Designing a minibinder against a pentatricopeptide repeat protein

The target is a pentatricopeptide repeat-containing protein from Pentapetalae.

Target sequence: MNNAPHHCLSLLTSCKTLKILKQIHASLVKTGHHSDPFFAGKLILHSAVTVPGALHYARRFFLNFPIPDVFMYNTLIRGFSESGIPQNSIFTFIDMCGKSLVPPDSFSFAFVLKAAANHGSLRTGIQLHCQALIHGFETHLFVGVVM

Starting binder: NKEELKRIKKILEIIIKAMEKIEKELEKIRKRRDDDDDDDDDDDDDDDHFEDDYDNYFDYRYDDGYGYSSEVLEDLLETIKDFKKFFKEALKLL

This is the structural model for those sequences.
């Protein structure tokens, strides 16, 4: 029991497929660790970034997590920014700014910019990302330092 | 449509300032990781910028090679520098 969650972390590091990822997630649920932000953060990281084909699974887990922290938001934004649908980074960022209790940080803004760089339609991607960035800066001052 | 141009110019100036602040913060994080010249998290002299009572709770970002690795930081910094250059050129045309 005490060692099972550390074993799951090791398995996540070597995990290559969505099928195995789901099994690891189920093991974390059995021990109750799926709701711990530390393990949830690791699960999101591997789902959104390292395991091919698991990005939508990561989003589903994220949407069901009660209060995602800044790392979970940034990791989902990062996952979309490196995917074929980078516009979802903007939607995730807007949700962070408007719906969450977690203000964006420097990594939040940086990953949104990365999504804009990877957007195939450069004009539309830049316009949407710039409006999202301005909204984030005006709504959630970066530790009261920005303006 | 002068008012829209004035508003766009102001927005670009805000974006450029924000990008400069983000760039400085990420450079600071990268410098701490690469050079170890300030406090050496691996040495653990004293202390550290965040409170230690949360180490186990939020340390996965520092222990995970897939989190905020040096490669991720370099890629983000390059992206910010490219966008900053782009918006500064756009501002000159206005």
């Amino acid at each position: 029991m005490n060692n099972a969650p550390h074993h799951c972390l090791s398995l996540l590091t070597s995990c290559k497929t969505l099928k195995i990822l789901k099994q690891i997630h189920a093991s974390l649920v059995k021990t109750g660790h799926h709701s711990d932000p530390f393990f949830a953060g690791k699960l999101i990281l591997h789902s959104a970034v390292t395991v091919p084909g698991a990005l939508h699974y990561a989003r589903r887990f994220f949407l069901n997590f009660p209060i995602p922290d800044v790392f979970m938001y940034n990791t989902l934004i990062r996952g979309f920014s490196e995917s074929g649908i980078p516009q979802n980074s903007i939607f995730t960022f807007i949700d962070m700014c408007g719906k969450s209790l977690v203000p964006p940080d420097s990594f939040s803004f940086a990953f949104v910019l990365k999504a804009a760089a990877n957007h195939g339609s450069l004009r539309t991607g830049i316009q949407l990302h710039c409006q999202a960035l301005i909204h984030g800066f005006e709504t959630h001052l970066f530790v009261g330092v920005v303006m | 449509n002068k008012e829209e141009l004035k508003r766009i110019k102001k927005i670009l100036e805000i974006i450029i300032k924000a990008m400069e602040k983000i760039e400085k913060e990420l450079e600071k994080i990268r410098k701490r990781r690469d050079d170890d010249d300030d406090d050496d998290d691996d040495d653990d002299d004293d202390d550290d910028h965040f409170e230690d009572d949360y180490d186990n709770y939020f340390d996965y970002r520092y222990d995970d090679g897939y989190g905020y690795s040096s490669e991720v930081l370099e890629d983000l910094l390059e992206t910010i520098k490219d966008f900053k250059k782009f918006f500064k050129e756009a501002l000159k045309l206005l």

Every structure and effect here comes from comparing computed models, and none is measured.

Mutant 1. After E25M, Y57N and D64I, the binder is predicted to bind more loosely. In its first helix, Met25 still touches target Ser106 but cannot keep glutamate's hydrogen bond. Loop residue Ile64 gives up a salt bridge to target Lys42, Asn57 makes no lasting contact, and the binder shifts. The lost polar pairs may explain the decline.

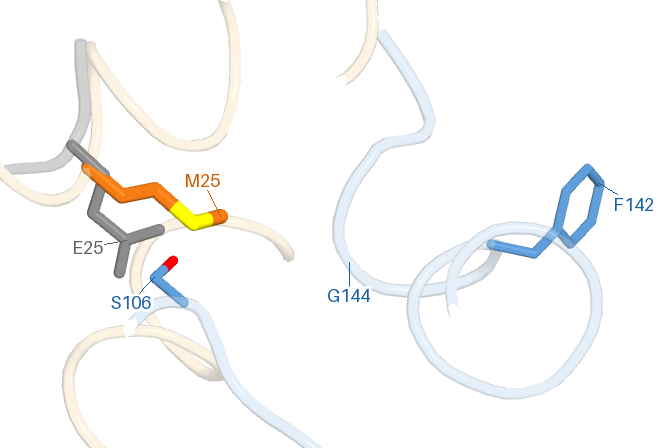
E25M near target Ser106 and Phe142, with the old side chain gray, the new one orange and target residues blue. Dashes in these pictures mark polar contacts in a single prediction; only those that persist from model to model count as bonds in the text.

Mutant 2. Introducing I14L, A18L and L76I sharply lowers predicted affinity. Both new leucines find target rings, Leu14 at Phe137 and Leu18 at Phe109. But Ile76, in the binder's third helix, loses target Phe107, perhaps because it branches closer to the backbone than leucine. The salt bridge to target Lys42 also goes.

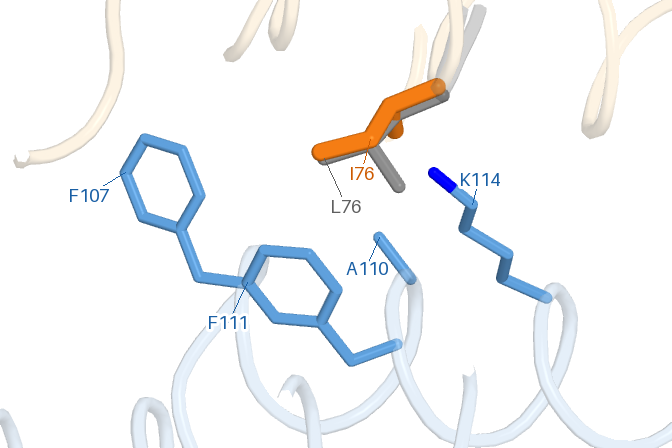
L76I beside target Phe107, Ala110, Phe111 and Lys114.

Mutant 3. Together, K21M, Y60Q and D75Y are predicted to disfavor complex formation strongly. Originally, binder Lys21 meets target Val145, Tyr60 meets target Phe38 and Lys42, and Asp75 meets target Lys114. Tyrosine cannot reproduce Asp75's salt bridge to that last lysine, but the model places this mutant too uncertainly to establish a cause.

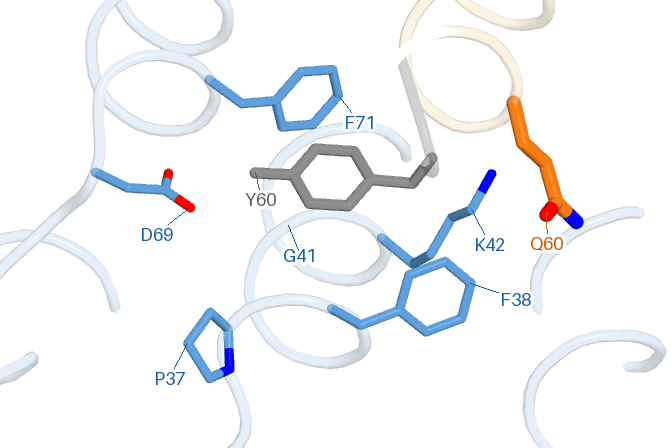
Y60Q with target Pro37, Phe38, Lys42 and Phe71.

Mutant 4. Per the model, binding after I22E and T79D moves far below the working design, still our starting sequence. Binder Ile22 normally sits against target Ser106, Phe109 and Phe137, and binder Thr79 against Leu113 and Lys114. No reliable arrangement emerges, plausibly because burying acids on largely greasy surfaces is costly.

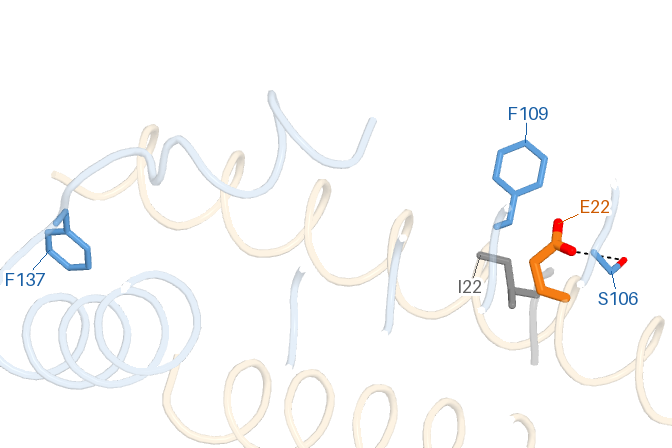
I22E beside target Ser106, Phe109 and Phe137.

Mutant 5. Carrying E25Q, V72A and F86V, the binder is predicted to bind far worse and has no dependable placement. Glutamine removes the charge facing target Ser106, while the other edits shrink third-helix side chains that cover target Phe111 and Ile126. Lost hydrophobic coverage is one possible reason.

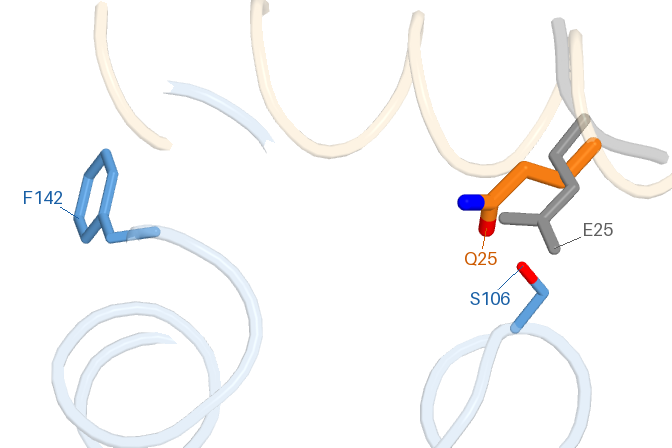
E25Q near target Ser106 and Phe142.

Mutant 6. L26V with Y68F gives what is predicted to be a much worse binder. Val26 keeps its contact with target Phe107. Phe68, in the binder's loop, holds target Phe107 and Phe111 but loses Phe71 and, lacking a hydroxyl, the hydrogen bond to Asn74. The binder shifts, and its Ala18 and Ile22 leave target Phe137.

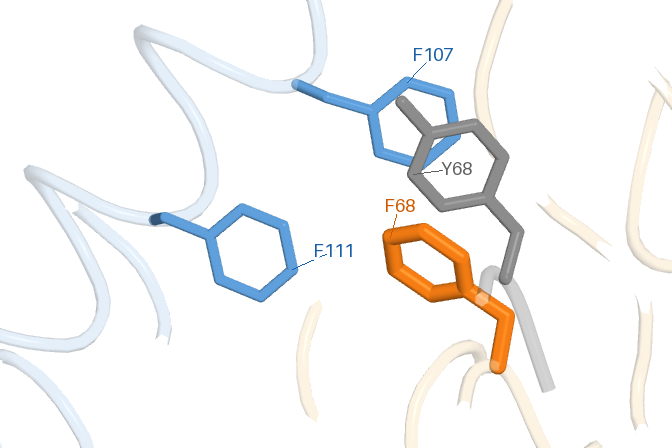
Y68F with target Phe107 and Phe111, the old binder overlaid on the new pose.

Mutant 7. After N1G, R61Y and Y68L, the binder is expected to bind more loosely. Position 1 stays clear of the target, and Tyr61 touches target Phe71 as arginine did. Leu68 retains only target Phe107, losing Phe71, Phe111 and Asn74. This suggests that tyrosine's broad ring and polar tip suit the site.

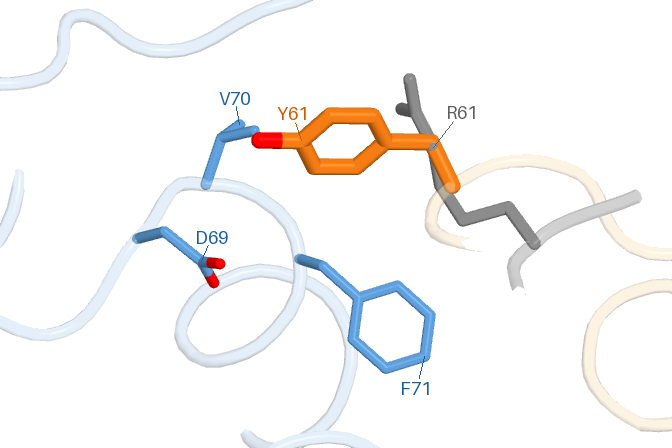
R61Y near target Asp69, Val70 and Phe71.

Mutant 8. Introducing G67Q and D75W greatly lowers predicted affinity, leaving the binder's position uncertain. Its Gly67 normally offers a backbone hydrogen bond to target Arg78, and glutamine may restrict that loop's shape. Tryptophan, like tyrosine earlier, removes the charge that pairs with target Lys114.

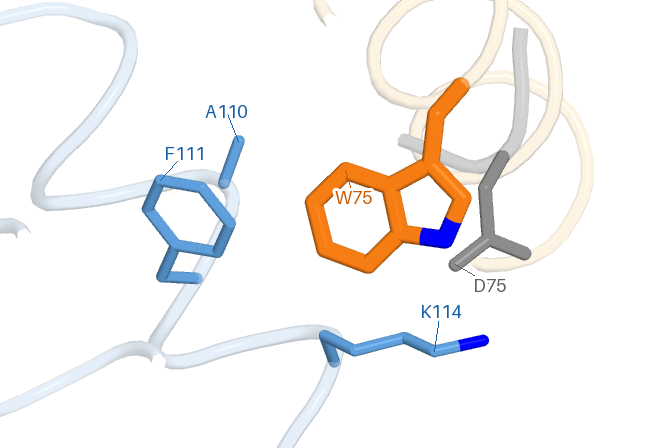
D75W with target Ala110, Phe111 and Lys114, the mutant overlaid on the earlier design's pose.

Mutant 9. L76V and F87W are expected to disfavor complex formation by a wide margin. Valine may be too short to span target Phe107, Ala110 and Phe111 as leucine does, and tryptophan may crowd target Cys130. Without a trustworthy modelled complex, both remain guesses.

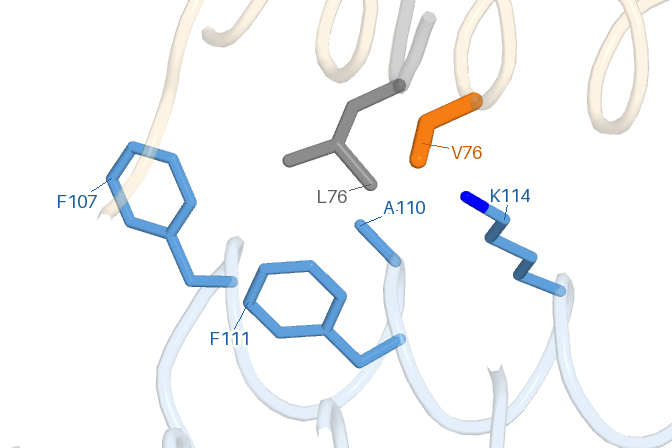
L76V beside target Phe107, Ala110, Phe111 and Lys114.

Mutant 10. Per the model, binding after Y60I, Y66M and Y68M moves downward. The binder shifts, and its Ile60 keeps target Phe38 but loses Lys42. Met66 merely grazes target Leu45 and Arg78, and Met68 holds nothing steadily. Flexible chains seem poor substitutes for these loop rings.

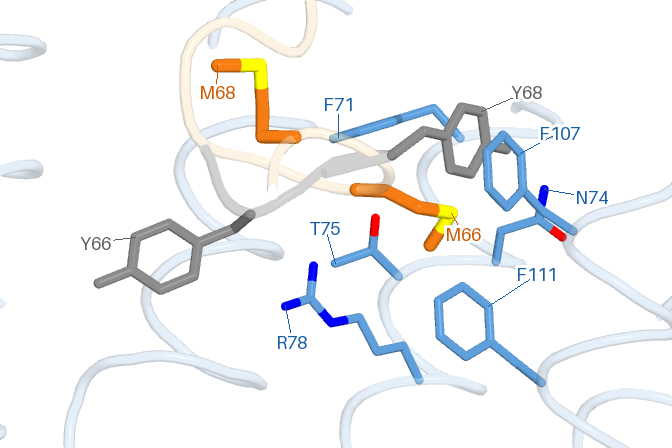
Y66M and Y68M with target Phe71, Asn74, Arg78, Phe107 and Phe111, the old binder overlaid on the new pose.

Mutant 11. Carrying Y60R and D64M, the binder is predicted to bind better, and this becomes the working design. Arg60 lets go of target Phe38 and Lys42, while Met64 trades the Lys42 salt bridge for contact with target Asp105, Ser106 and Phe107. The binder resettles, losing its backbone bonds to target Arg78. In its second helix, Asp53 takes over target Phe38 and Lys42, and Tyr54 hydrogen-bonds to target Asp36. The gain may come from this rearrangement as a whole.

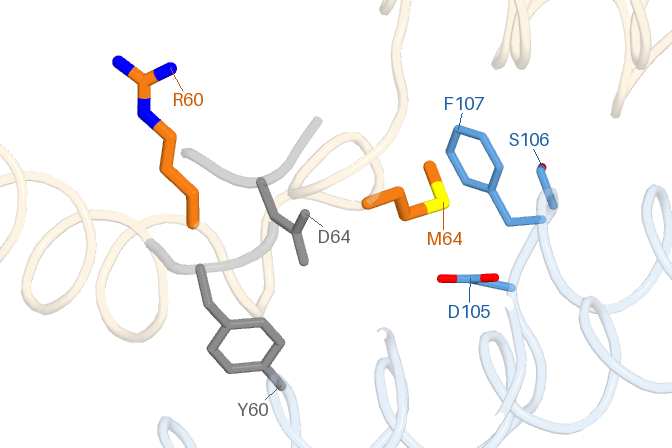
D64M and Y60R with target Asp105, Ser106 and Phe107, the old binder overlaid on the new pose.

Mutant 12. A18M with Y54L gives what is computed to be a worse binder. Met18 adds target Phe109 and Leu133 to alanine's contact with Phe137. However, Leu54 keeps only target Phe38 and cannot hydrogen-bond to Asp36, and binder Asp53 loses its salt bridge. The polar losses may outweigh the extra packing.

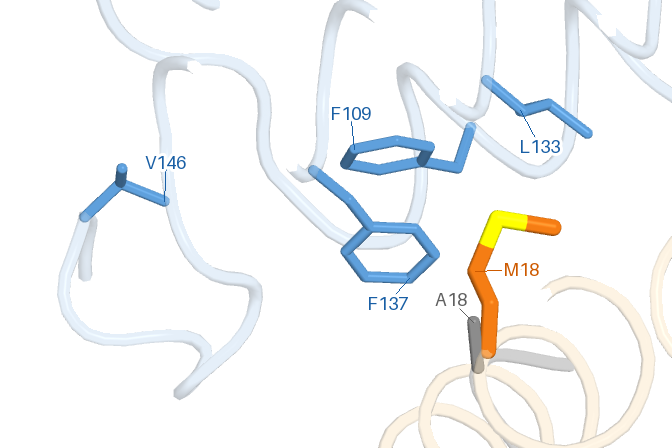
A18M among target Phe109, Leu133 and Phe137.

Mutant 13. After I22Y and F87Y, the binder is predicted to bind more loosely. Tyr22 keeps target Phe109 but leaves Ser106, and Tyr87 moves from target Cys130 to Ile126. New contacts form elsewhere, but the binder's Ile15 and Ala18 lose target Ile134 and Phe137, suggesting that the added bulk unseats the first helix.

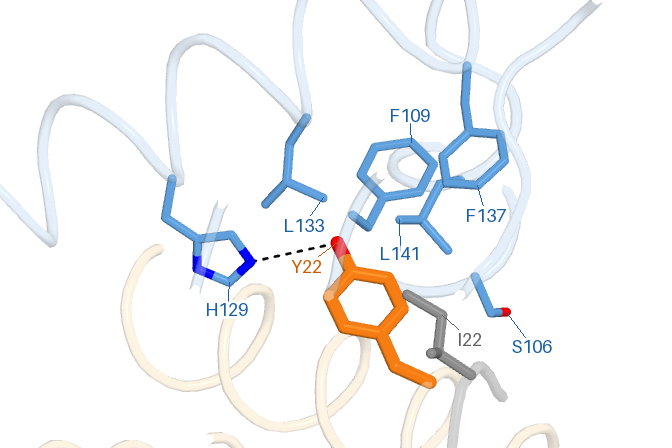
I22Y with target Ser106, Phe109, Leu133 and Phe137.

Mutant 14. Introducing F50M, Y54L and R61E lowers predicted affinity. In the working design, Phe50 covers target His6, Leu9, Phe38 and Phe39, Tyr54 bonds to target Asp36, and Arg61 pairs with target Asp69. None of the replacements holds a steady contact, and Glu61 may be repelled by that aspartate.

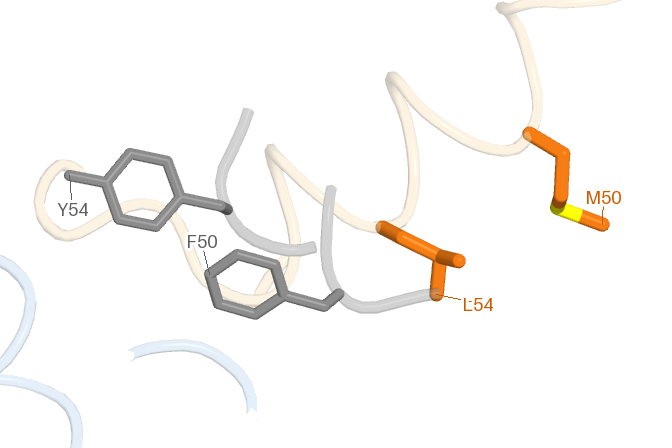
Y54L and F50M, the old binder overlaid on the new pose, with no target residue close enough to draw.

Mutant 15. F50S and R61F are predicted to disfavor complex formation. Serine loses Phe50's mostly hydrophobic patch, and phenylalanine cannot form the salt bridge to target Asp69. Binder Asp53 and Tyr57 shed contacts even with Tyr54 retained, so the second helix appears to need more than that tyrosine.

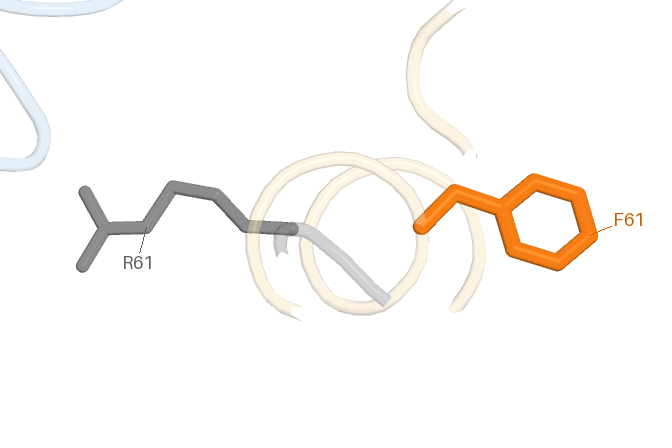
R61F, the old binder overlaid on the new pose, with no target residue close enough to draw.

Mutant 16. Per the model, binding after Y57M, L76Y and F83S moves steeply downward, with no credible placement. Methionine removes a ring that hydrogen-bonds to target Asp69 and the Pro37 backbone. Serine removes another that covers target Leu113, Ala116 and Ala117, and tyrosine may overfill Leu76's site.

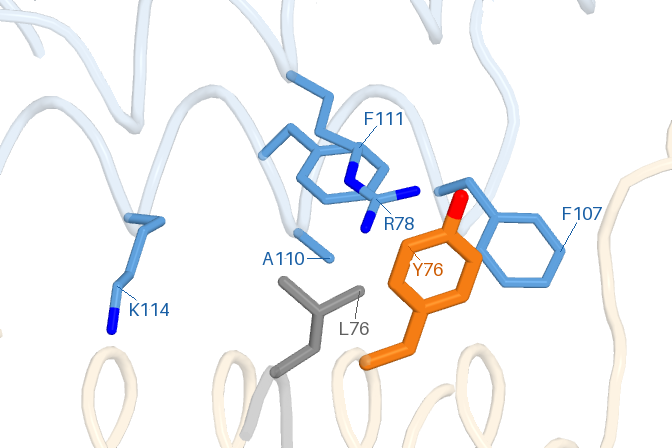
L76Y with target Arg78, Phe107, Ala110, Phe111 and Lys114.

Mutant 17. Carrying F50E, Y54W and L76Y, the binder is expected to bind far worse, and again its position is unresolved. Glutamate brings charge to the patch around target Leu9, and tryptophan lacks the hydroxyl available to target Asp36. Every Leu76 replacement so far accompanies a large decline, though always alongside other edits.

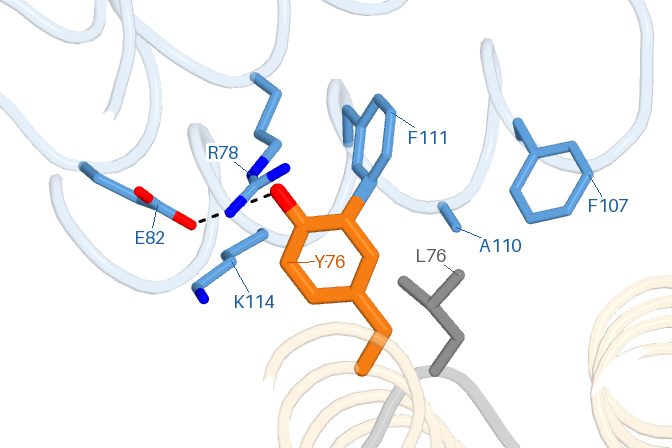
L76Y with target Glu82, Phe107, Ala110, Phe111 and Lys114.

Mutant 18. I15L, A18L and D63E give what is predicted to be a better binder, and all three are kept. Leu15 adds target Cys130 to Ile134, Leu18 adds target Phe109 to Phe137, and binder Ile14 now reaches Phe137 too. Glu63 makes no lasting contact. Fuller hydrophobic packing plausibly outweighs the loss of binder Asp53's salt bridge. A18L also appears in mutant 2, so its partners or background evidently matter.

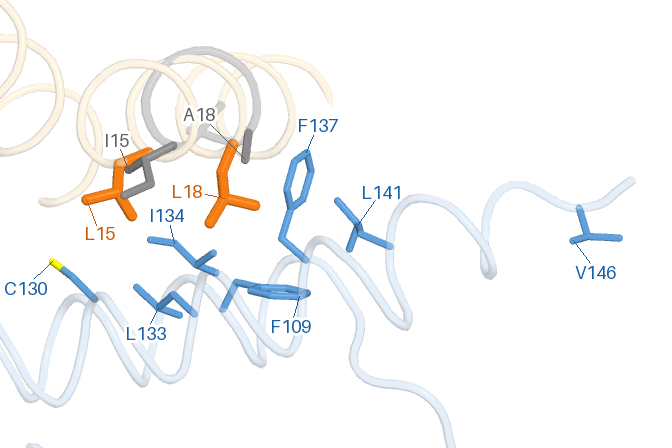
A18L and I15L with target Phe109, Cys130, Ile134 and Phe137.

Mutant 18 is the best design overall, predicted to bind far better than the start, with a confidently modelled interface. It carries I15L, A18L, Y60R, D63E and D64M.

Final binder: NKEELKRIKKILEILIKLMEKIEKELEKIRKRRDDDDDDDDDDDDDDDHFEDDYDNYFDRRYEMGYGYSSEVLEDLLETIKDFKKFFKEALKLL

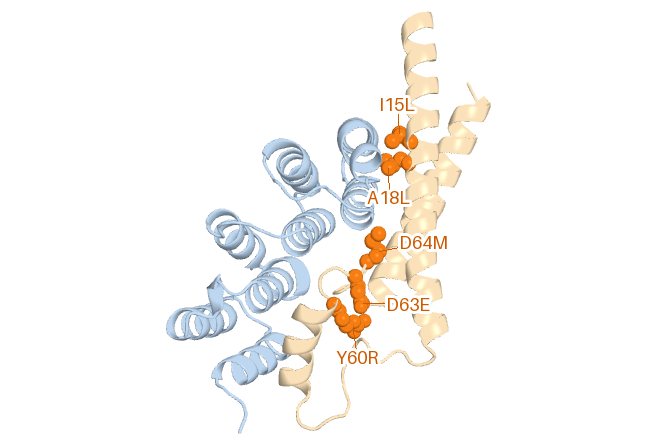
The final complex, target pale blue and binder pale orange, with side chains that differ from the start as orange spheres.

What does this target want? The predictions favor broad hydrophobic coverage of its helices. On the binder's first helix, that means aliphatic residues at 15, 18 and 22 against target Ile134, Phe137 and Phe109. On the third, it means Leu76 across target Phe107, Ala110 and Phe111, with Phe83 by Leu113 and Phe87 by Cys130. Rings at binder positions 50, 54 and 57 cover the target's stretch near Leu9 and Phe38.

The models also favor keeping binder Glu25, Tyr54, Tyr68 and Asp75 as polar partners for target Ser106, Asp36, Asn74 and Lys114, whereas the salt bridge to Lys42 seems expendable. They argue against acids on greasy surfaces, stripping away contacting rings, and reshaping binder positions 22 or 76. Because all edits come in groups, these preferences remain inferences.